# Minibinder design against an SMI1/KNR4 family protein

The target is an SMI1/KNR4 family protein from Gammaproteobacteria, possibly a single domain of it.

Target sequence: MSHIPLLCVKRLLEEMETSAFNPPTDEEIDKAQQELGFAFPSEYITFLKSGYDLGDIPMEALEIANTPSHVNIYEAVENARKYFNLPTSLLPICEDNGDYYCLNQSGEVVFWSHNGATNEKWSGVSAWREEMLAEFNGE

Starting minibinder: SRKERREEQEKEQFEFYENLGPEDAELFLYLKKKEDYARYLYEAIDNTDDEETIYNYFMMIRLISYLRKER

Structures and binding changes alike are computed rather than measured, and come from predicting how well each variant meets the target.

1. The first candidate has phenylalanine in place of Gln13 in the binder's helix 1 and proline in place of Ala38 in helix 3. The old residues only graze the target's Asn97 and His70, respectively. Predicted binding is much stronger, and this becomes the template, the design on which further mutations are made. Phe13 now rests against Asn97 and Pro38 against His70, while the binder's Glu35 gains hydrogen bonds to His70. Both rings probably fill loose spots, and proline may steady the start of its helix, but their shares cannot be separated.

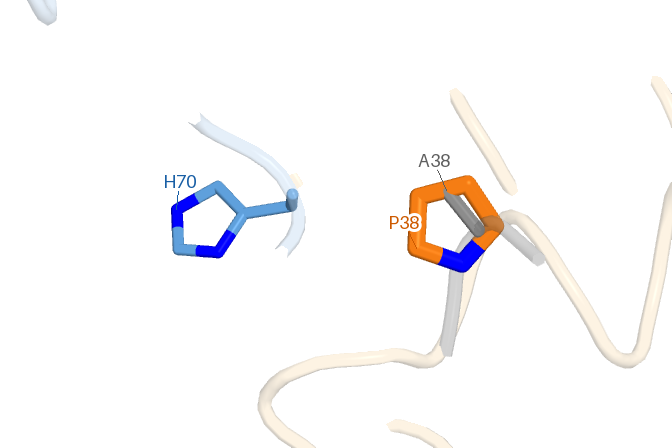
Proline in place of Ala38 beside the target's His70, with the old side chain gray, the new one orange and target residues blue. In every panel, a dashed line is a polar contact in that particular model; some don't hold up in repeat predictions, and the text doesn't count them.

2. Glutamine goes in place of Arg2, methionine in place of Gln9 and aspartate in place of Tyr66. On the target, Arg2 lies against Met132 and Glu135, Gln9 hydrogen-bonds to Asn97 and Asp99, and Tyr66 leans on Asn97. The candidate comes out far behind in the prediction, with no reliable placement on the target. Removing a positive charge and adding a negative one may suit this acidic surface poorly, though any of the mutations could be responsible.

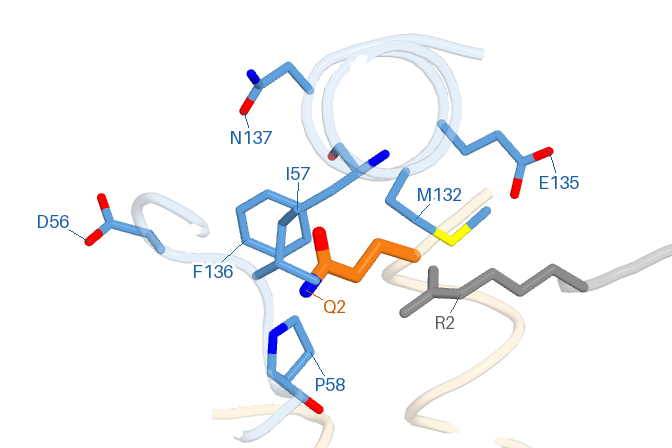
Glutamine in place of Arg2, laid onto the template's pose, near the target's Pro58, Met132 and Glu135.

3. Helix 4 takes threonine in place of Arg62, glutamine in place of Arg68 and phenylalanine in place of Lys69. Arg62 touches the target's Asn97 and His114, Arg68 touches His70, and Lys69 lies along Pro58 to Glu60, forming salt bridges with Glu60 and Glu95. The result is far inferior by the score, and its pose is uncertain. Stripping so much positive charge from a helix facing glutamates is a plausible cause.

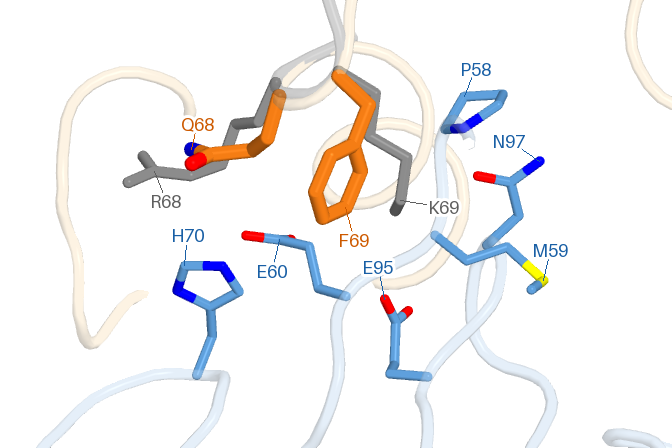
Phenylalanine in place of Lys69 and glutamine in place of Arg68, laid onto the template's pose, near the target's Glu60, His70 and Glu95.

4. This candidate combines tyrosine in place of Arg2, threonine in place of Arg62 and leucine in place of Lys69. The old side chains reach the target's Met132 and Glu135, Asn97 and His114, and Glu60 and Glu95, respectively. Predicted binding is much weaker, and no convincing complex forms. Lost charge may again matter, as may the short reach of Thr62, which is shared with candidate 3.

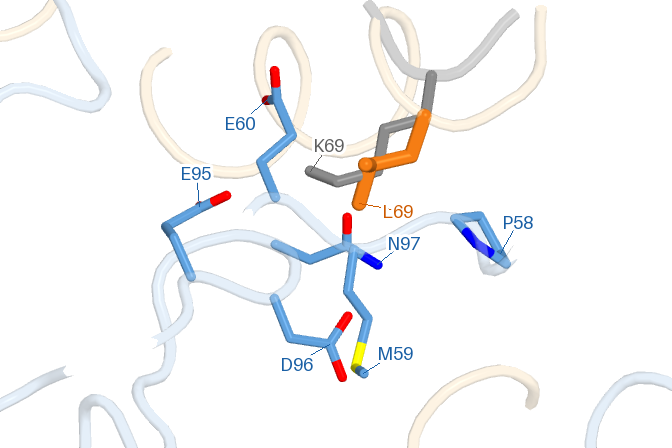
Leucine in place of Lys69, laid onto the template's pose, near the target's Pro58, Glu60 and Glu95.

5. The mutations are methionine in place of Asp46 in helix 3 and tyrosine in place of Phe58 in helix 4. Asp46 forms a salt bridge with the target's Lys82 and a hydrogen bond with Tyr83, while Phe58 sits against Tyr83 and Phe84. The pair comes out far behind in the prediction and cannot be placed with confidence. Methionine cannot keep the salt bridge, and tyrosine's hydroxyl may crowd the aromatic patch; either could account for the loss.

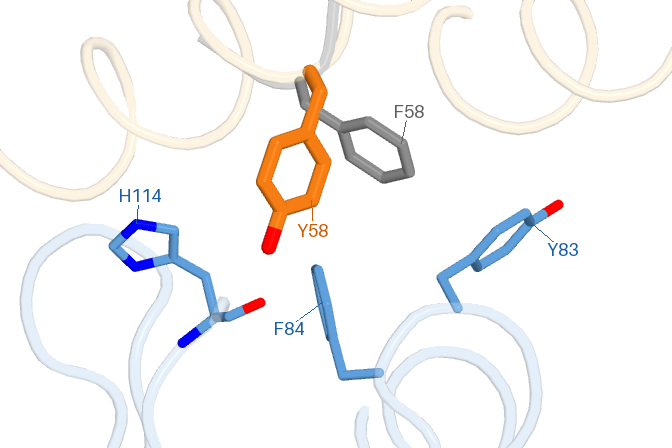
Tyrosine in place of Phe58, laid onto the template's pose, near the target's Tyr83, Phe84 and His114.

6. Next come tryptophan in place of Tyr42 in helix 3 and proline in place of Ser65 in helix 4. Tyr42 covers the target's Asn79, Tyr83 and Phe84, and Ser65 hydrogen-bonds to Glu95 and the backbone of Asn97. By the score the candidate is far inferior, with no dependable pose. Proline lacks serine's hydroxyl and tends to disrupt a helix, and tryptophan may be too large for its site.

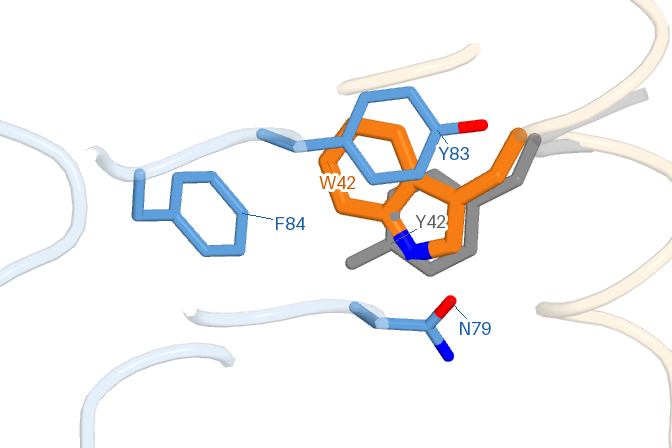
Tryptophan in place of Tyr42, laid onto the template's pose, near the target's Asn79, Tyr83 and Phe84.

7. The binder receives glutamine in place of Arg6, glutamate in place of Phe14 and phenylalanine in place of Tyr42. Arg6 forms a salt bridge with the target's Asp96, Phe14 has no lasting contact, and Tyr42 lies on Asn79, Tyr83 and Phe84. Predicted binding is stronger, and all three mutations enter the template. Gln6 only brushes the target's Asn97, Glu14 stays clear, and Phe42 keeps the same neighbors while its backbone hydrogen-bonds to Tyr83. The pose shifts, bringing the binder's Ser1 to the target's Glu135 and Arg2 to Pro58 and Met59. Neither the Arg6 salt bridge nor the Tyr42 hydroxyl seems essential, but the source of the gain is unresolved.

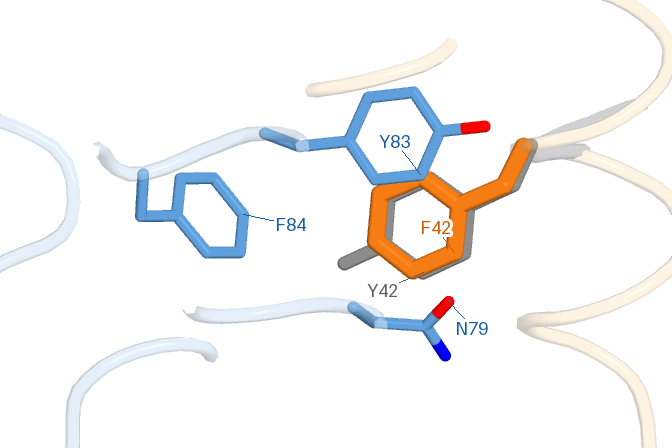
Phenylalanine in place of Tyr42, with the target's Asn79, Tyr83 and Phe84.

8. Two binder loops change, with serine in place of Gly21 and aspartate in place of Glu35. Gly21 makes no steady contact, whereas Glu35 hydrogen-bonds to the target's His70, partly backbone to backbone. Predicted binding is about the same, so the template stays. Ser21 remains off the interface, and Asp35 keeps the His70 bonds while also touching the target's Ser69. A grip that relies partly on backbone probably tolerates the shorter acid.

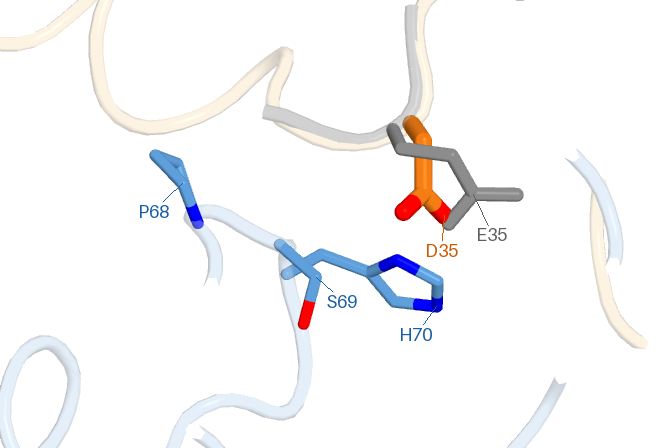
Aspartate in place of Glu35, with the target's Pro68, Ser69 and His70.

9. Aspartate in place of Glu35, the partner of the target's His70, is now paired with glycine in place of Tyr17, a helix 1 residue with no steady target contact. The candidate finishes level in the prediction and is not adopted. Asp35 again holds His70 and touches Ser69. Gly17 contacts nothing on the target, so in this pose the ring appears dispensable.

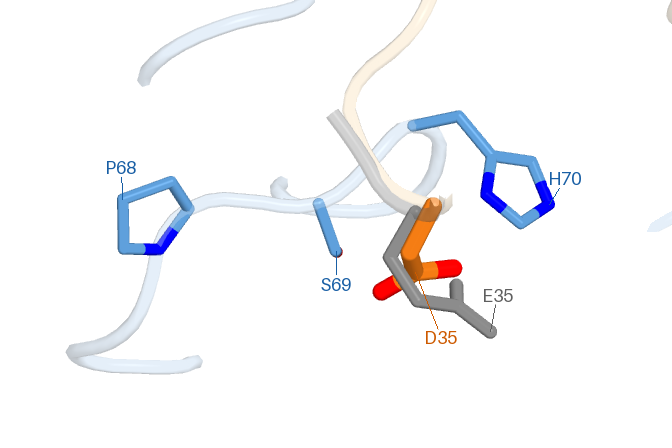
Aspartate in place of Glu35, beside the target's loop from Pro68 to His70.

10. Glycine in place of Tyr17 and aspartate in place of Glu35 are joined by valine in place of Phe58, whose ring lies on the target's Tyr83 and Phe84. This combination is inferior by the score, and the comparison with candidate 9 isolates Val58 as the cause. Valine touches the target's Phe84 and His114 but loses Tyr83, which the binder's Ile45 now meets. A small branched side chain apparently cannot cover both aromatic rings.

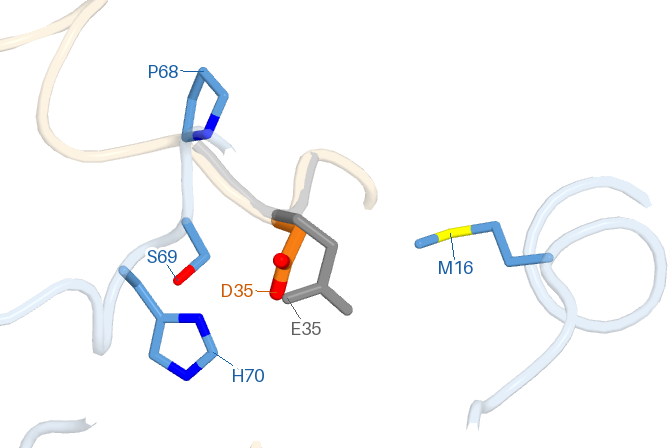
Aspartate in place of Glu35, with the old binder laid onto the new pose, near the target's Met16, Ser69 and His70.

11. This candidate has aspartate in place of Gln9 and glutamate in place of Asp46. Gln9 hydrogen-bonds to the target's Asn97 and Asp99, and Asp46 engages Lys82 and Tyr83. Predicted binding is essentially unchanged, as is the template. Glu46 preserves the salt bridge and hydrogen bond, suggesting that either acid serves there. Asp9 still bonds to Asn97, and its like charge close to Asp99 brings no evident net penalty.

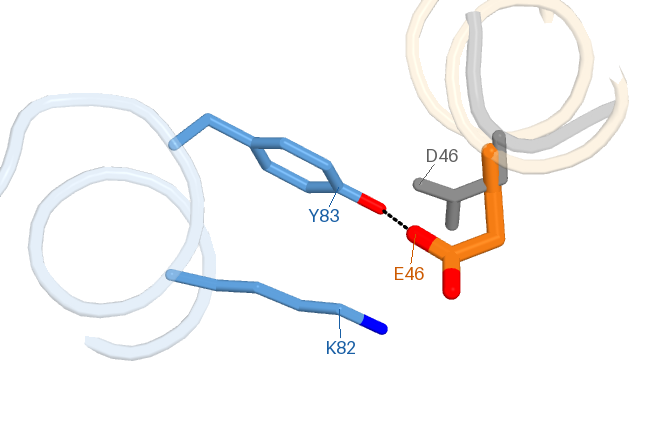
Glutamate in place of Asp46, with the target's Lys82 and Tyr83.

12. Valine in place of Ala25, a helix 2 residue without steady target contact, accompanies aspartate in place of Glu35, which bonds to the target's His70. The candidate comes out ahead in the prediction and becomes the template. The pose shifts: Val25 meets the target's His3, and the binder's Tyr17 reaches His3 and the backbone of Ile4. Asp35 keeps His70 and adds the target's Glu17, Thr18 and Ser19, although Phe13 leaves Asn97. Since Asp35 brings no gain in candidates 8 and 9, valine is the likelier driver, perhaps by recruiting the target's N-terminal region together with the shorter acid.

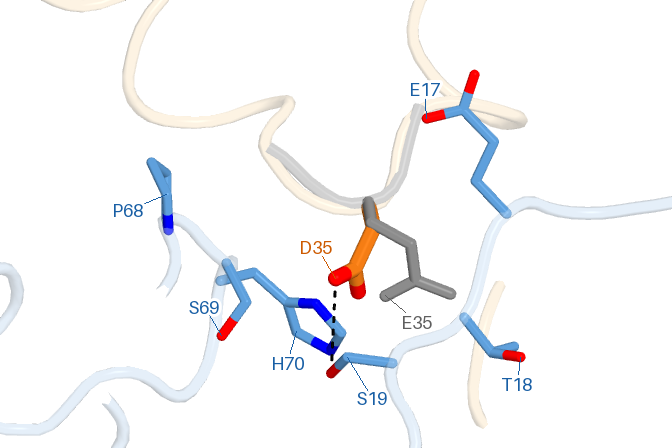
Aspartate in place of Glu35, with the old binder laid onto the new pose, among the target's Glu17, Thr18, Ser19, Ser69 and His70.

13. The mutations are leucine in place of Gln9, threonine in place of Asp35 and histidine in place of Arg68. On the target, Gln9 bonds to Asn97 and Asp99, Asp35 links Glu17 and Ser19 with His70, and Arg68 touches Met16 and bonds to the Glu17 backbone. Predicted binding is much weaker. Leu9 merely rests on Asn97, Thr35 loses Ser19 and part of the bonding to His70, and His68 touches Met16 and His70 without the Glu17 bond. The binder's Tyr17 also slips from the target's His3 to Leu12. Hydrogen bonds lost at all three sites probably contribute.

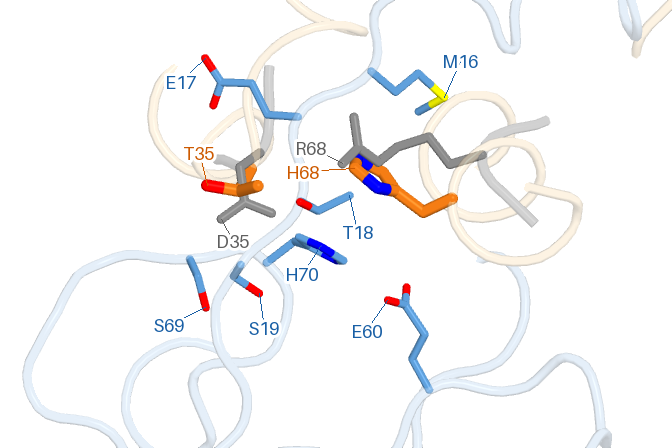
Threonine in place of Asp35 and histidine in place of Arg68, with the target's Met16, Glu17, Ser19 and His70.

14. Lysine goes in place of Glu18, which hardly reaches the target's His3, and valine in place of Phe58, which spans Tyr83 and Phe84. The candidate comes out behind in the prediction. Lys18 finds no steady partner, and Val58 keeps only Phe84. As in candidate 10, the binder's Ile45 meets Tyr83 but seems unable to make up for the missing ring.

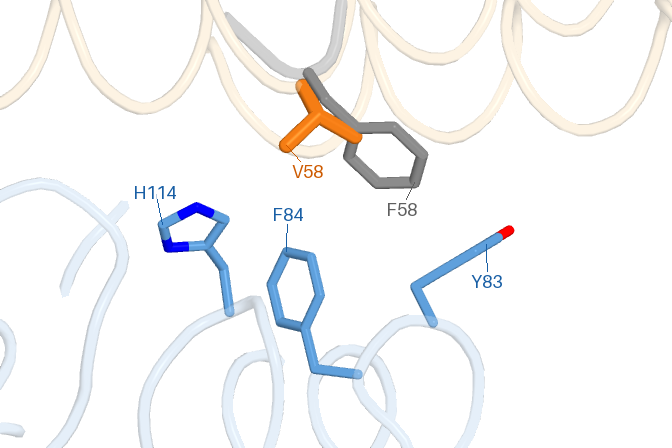
Valine in place of Phe58, with the target's Tyr83, Phe84 and His114.

15. Glycine in place of Tyr17 is combined with valine in place of Phe58. In this template Tyr17 lies along the target's His3 to Leu6, and Phe58 remains on Tyr83 and Phe84. The result is inferior by the score. Gly17 loses those contacts, Val58 loses Tyr83, and the pose shifts, taking the binder's Leu29 and Lys32 off the target's Val9. Val58 may be explanation enough, so the value of Tyr17 remains uncertain.

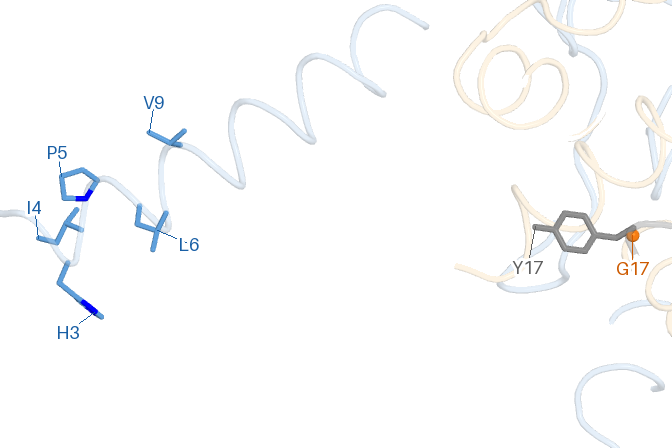
Glycine in place of Tyr17, with the target's His3, Ile4, Pro5, Leu6 and Val9.

16. The binder takes isoleucine in place of Leu27, glutamate in place of Asp35 and asparagine in place of Lys69. Leu27 is off the interface, Asp35 joins the target's Glu17 to Ser19 stretch with His70, and Lys69 lies along Pro58 to Glu60 with a salt bridge to Glu95. The score shows little difference, and the template is retained. Ile27 makes no contact, and Glu35 still holds both target loops. Asn69 trades the salt bridge for a hydrogen bond to the target's Asn97, so a neutral polar residue seems workable here.

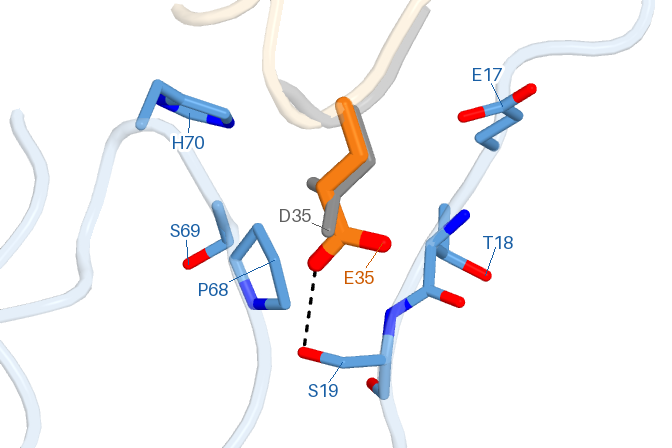
Glutamate in place of Asp35, with the target's Glu17, Thr18, Ser19, Ser69 and His70.

17. Glutamate in place of Asp35 comes with lysine in place of Pro38. Both old residues contact the target's His70, and Asp35 also holds Glu17 to Ser19. Predicted binding is much weaker. Lys38 bonds to the His70 backbone and gains a salt bridge with the target's Glu95, but Glu35 retains only His70, and the binder's Asp36 leaves Pro68. Because Glu35 is tolerated in candidate 16, suspicion falls on Lys38. Proline's compact, rigid ring may position the preceding loop in a way that a new salt bridge cannot replace.

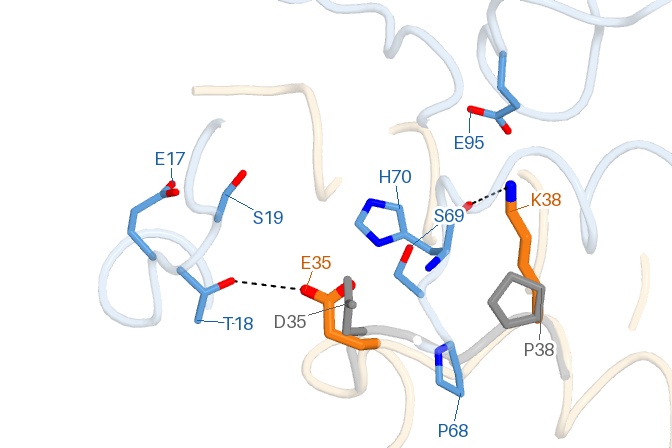
Glutamate in place of Asp35 and lysine in place of Pro38, with the target's Glu17, Ser19, His70 and Glu95.

18. This candidate has isoleucine in place of Arg2 and tyrosine in place of Ser65. Arg2 contacts the target's Pro58, Met59 and Glu135 and forms a salt bridge with Asp96, while Ser65 bonds to Glu95 and Asn97. It comes out far behind in the prediction, without a trustworthy pose. Isoleucine cannot pair with Asp96, and tyrosine may not fit where serine sits, but the two effects cannot be told apart.

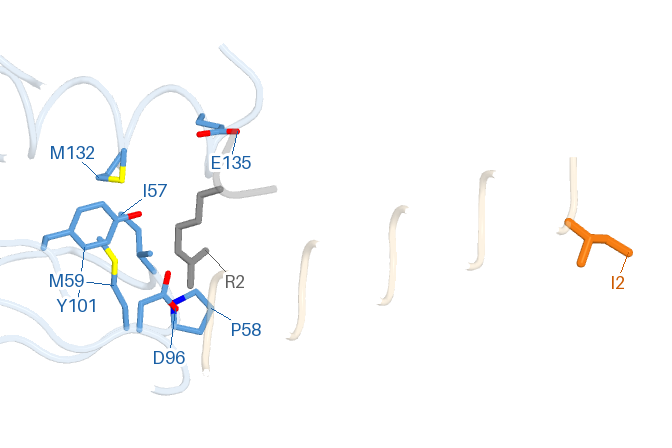
Isoleucine in place of Arg2, laid onto the template's pose, near the target's Pro58, Met59, Asp96 and Glu135.

The best design overall is candidate 12, which carries Gln6, Phe13, Glu14, Val25, Asp35, Pro38 and Phe42. Its interface is modelled with confidence, and its predicted binding is much stronger than that of the starting design.

Final minibinder: SRKERQEEQEKEFEEFYENLGPEDVELFLYLKKKDDYPRYLFEAIDNTDDEETIYNYFMMIRLISYLRKER

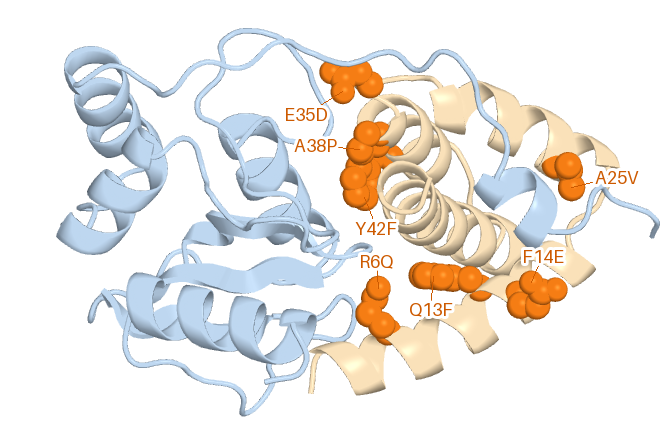
The final complex, with the target pale blue, the binder pale orange and the side chains that differ from the start as orange spheres.

On the target's Tyr83 and Phe84, the predictions favor phenylalanine at binder positions 42 and 58, with either acid at 46 for the target's Lys82. Around the target's His70 they favor proline at 38 and aspartate or glutamate at 35. Valine at 25 appears to help engage the target's N-terminal region, where the binder's Tyr17 also lies.

For the target's acidic stretch from Glu95 to Asp99, the predictions favor keeping the binder's Arg2, Arg62 and small Ser65, with polar residues at 9 and 69. The binder's Arg68, by the target's Met16 and Glu17, also looks worth keeping. These preferences are less certain, since they rest on combined mutations. The predictions argue most clearly against valine at 58, and more tentatively against lysine at 38, proline or bulk at 65, hydrophobic replacements for hydrogen-bonding residues, and removing several positive charges at once.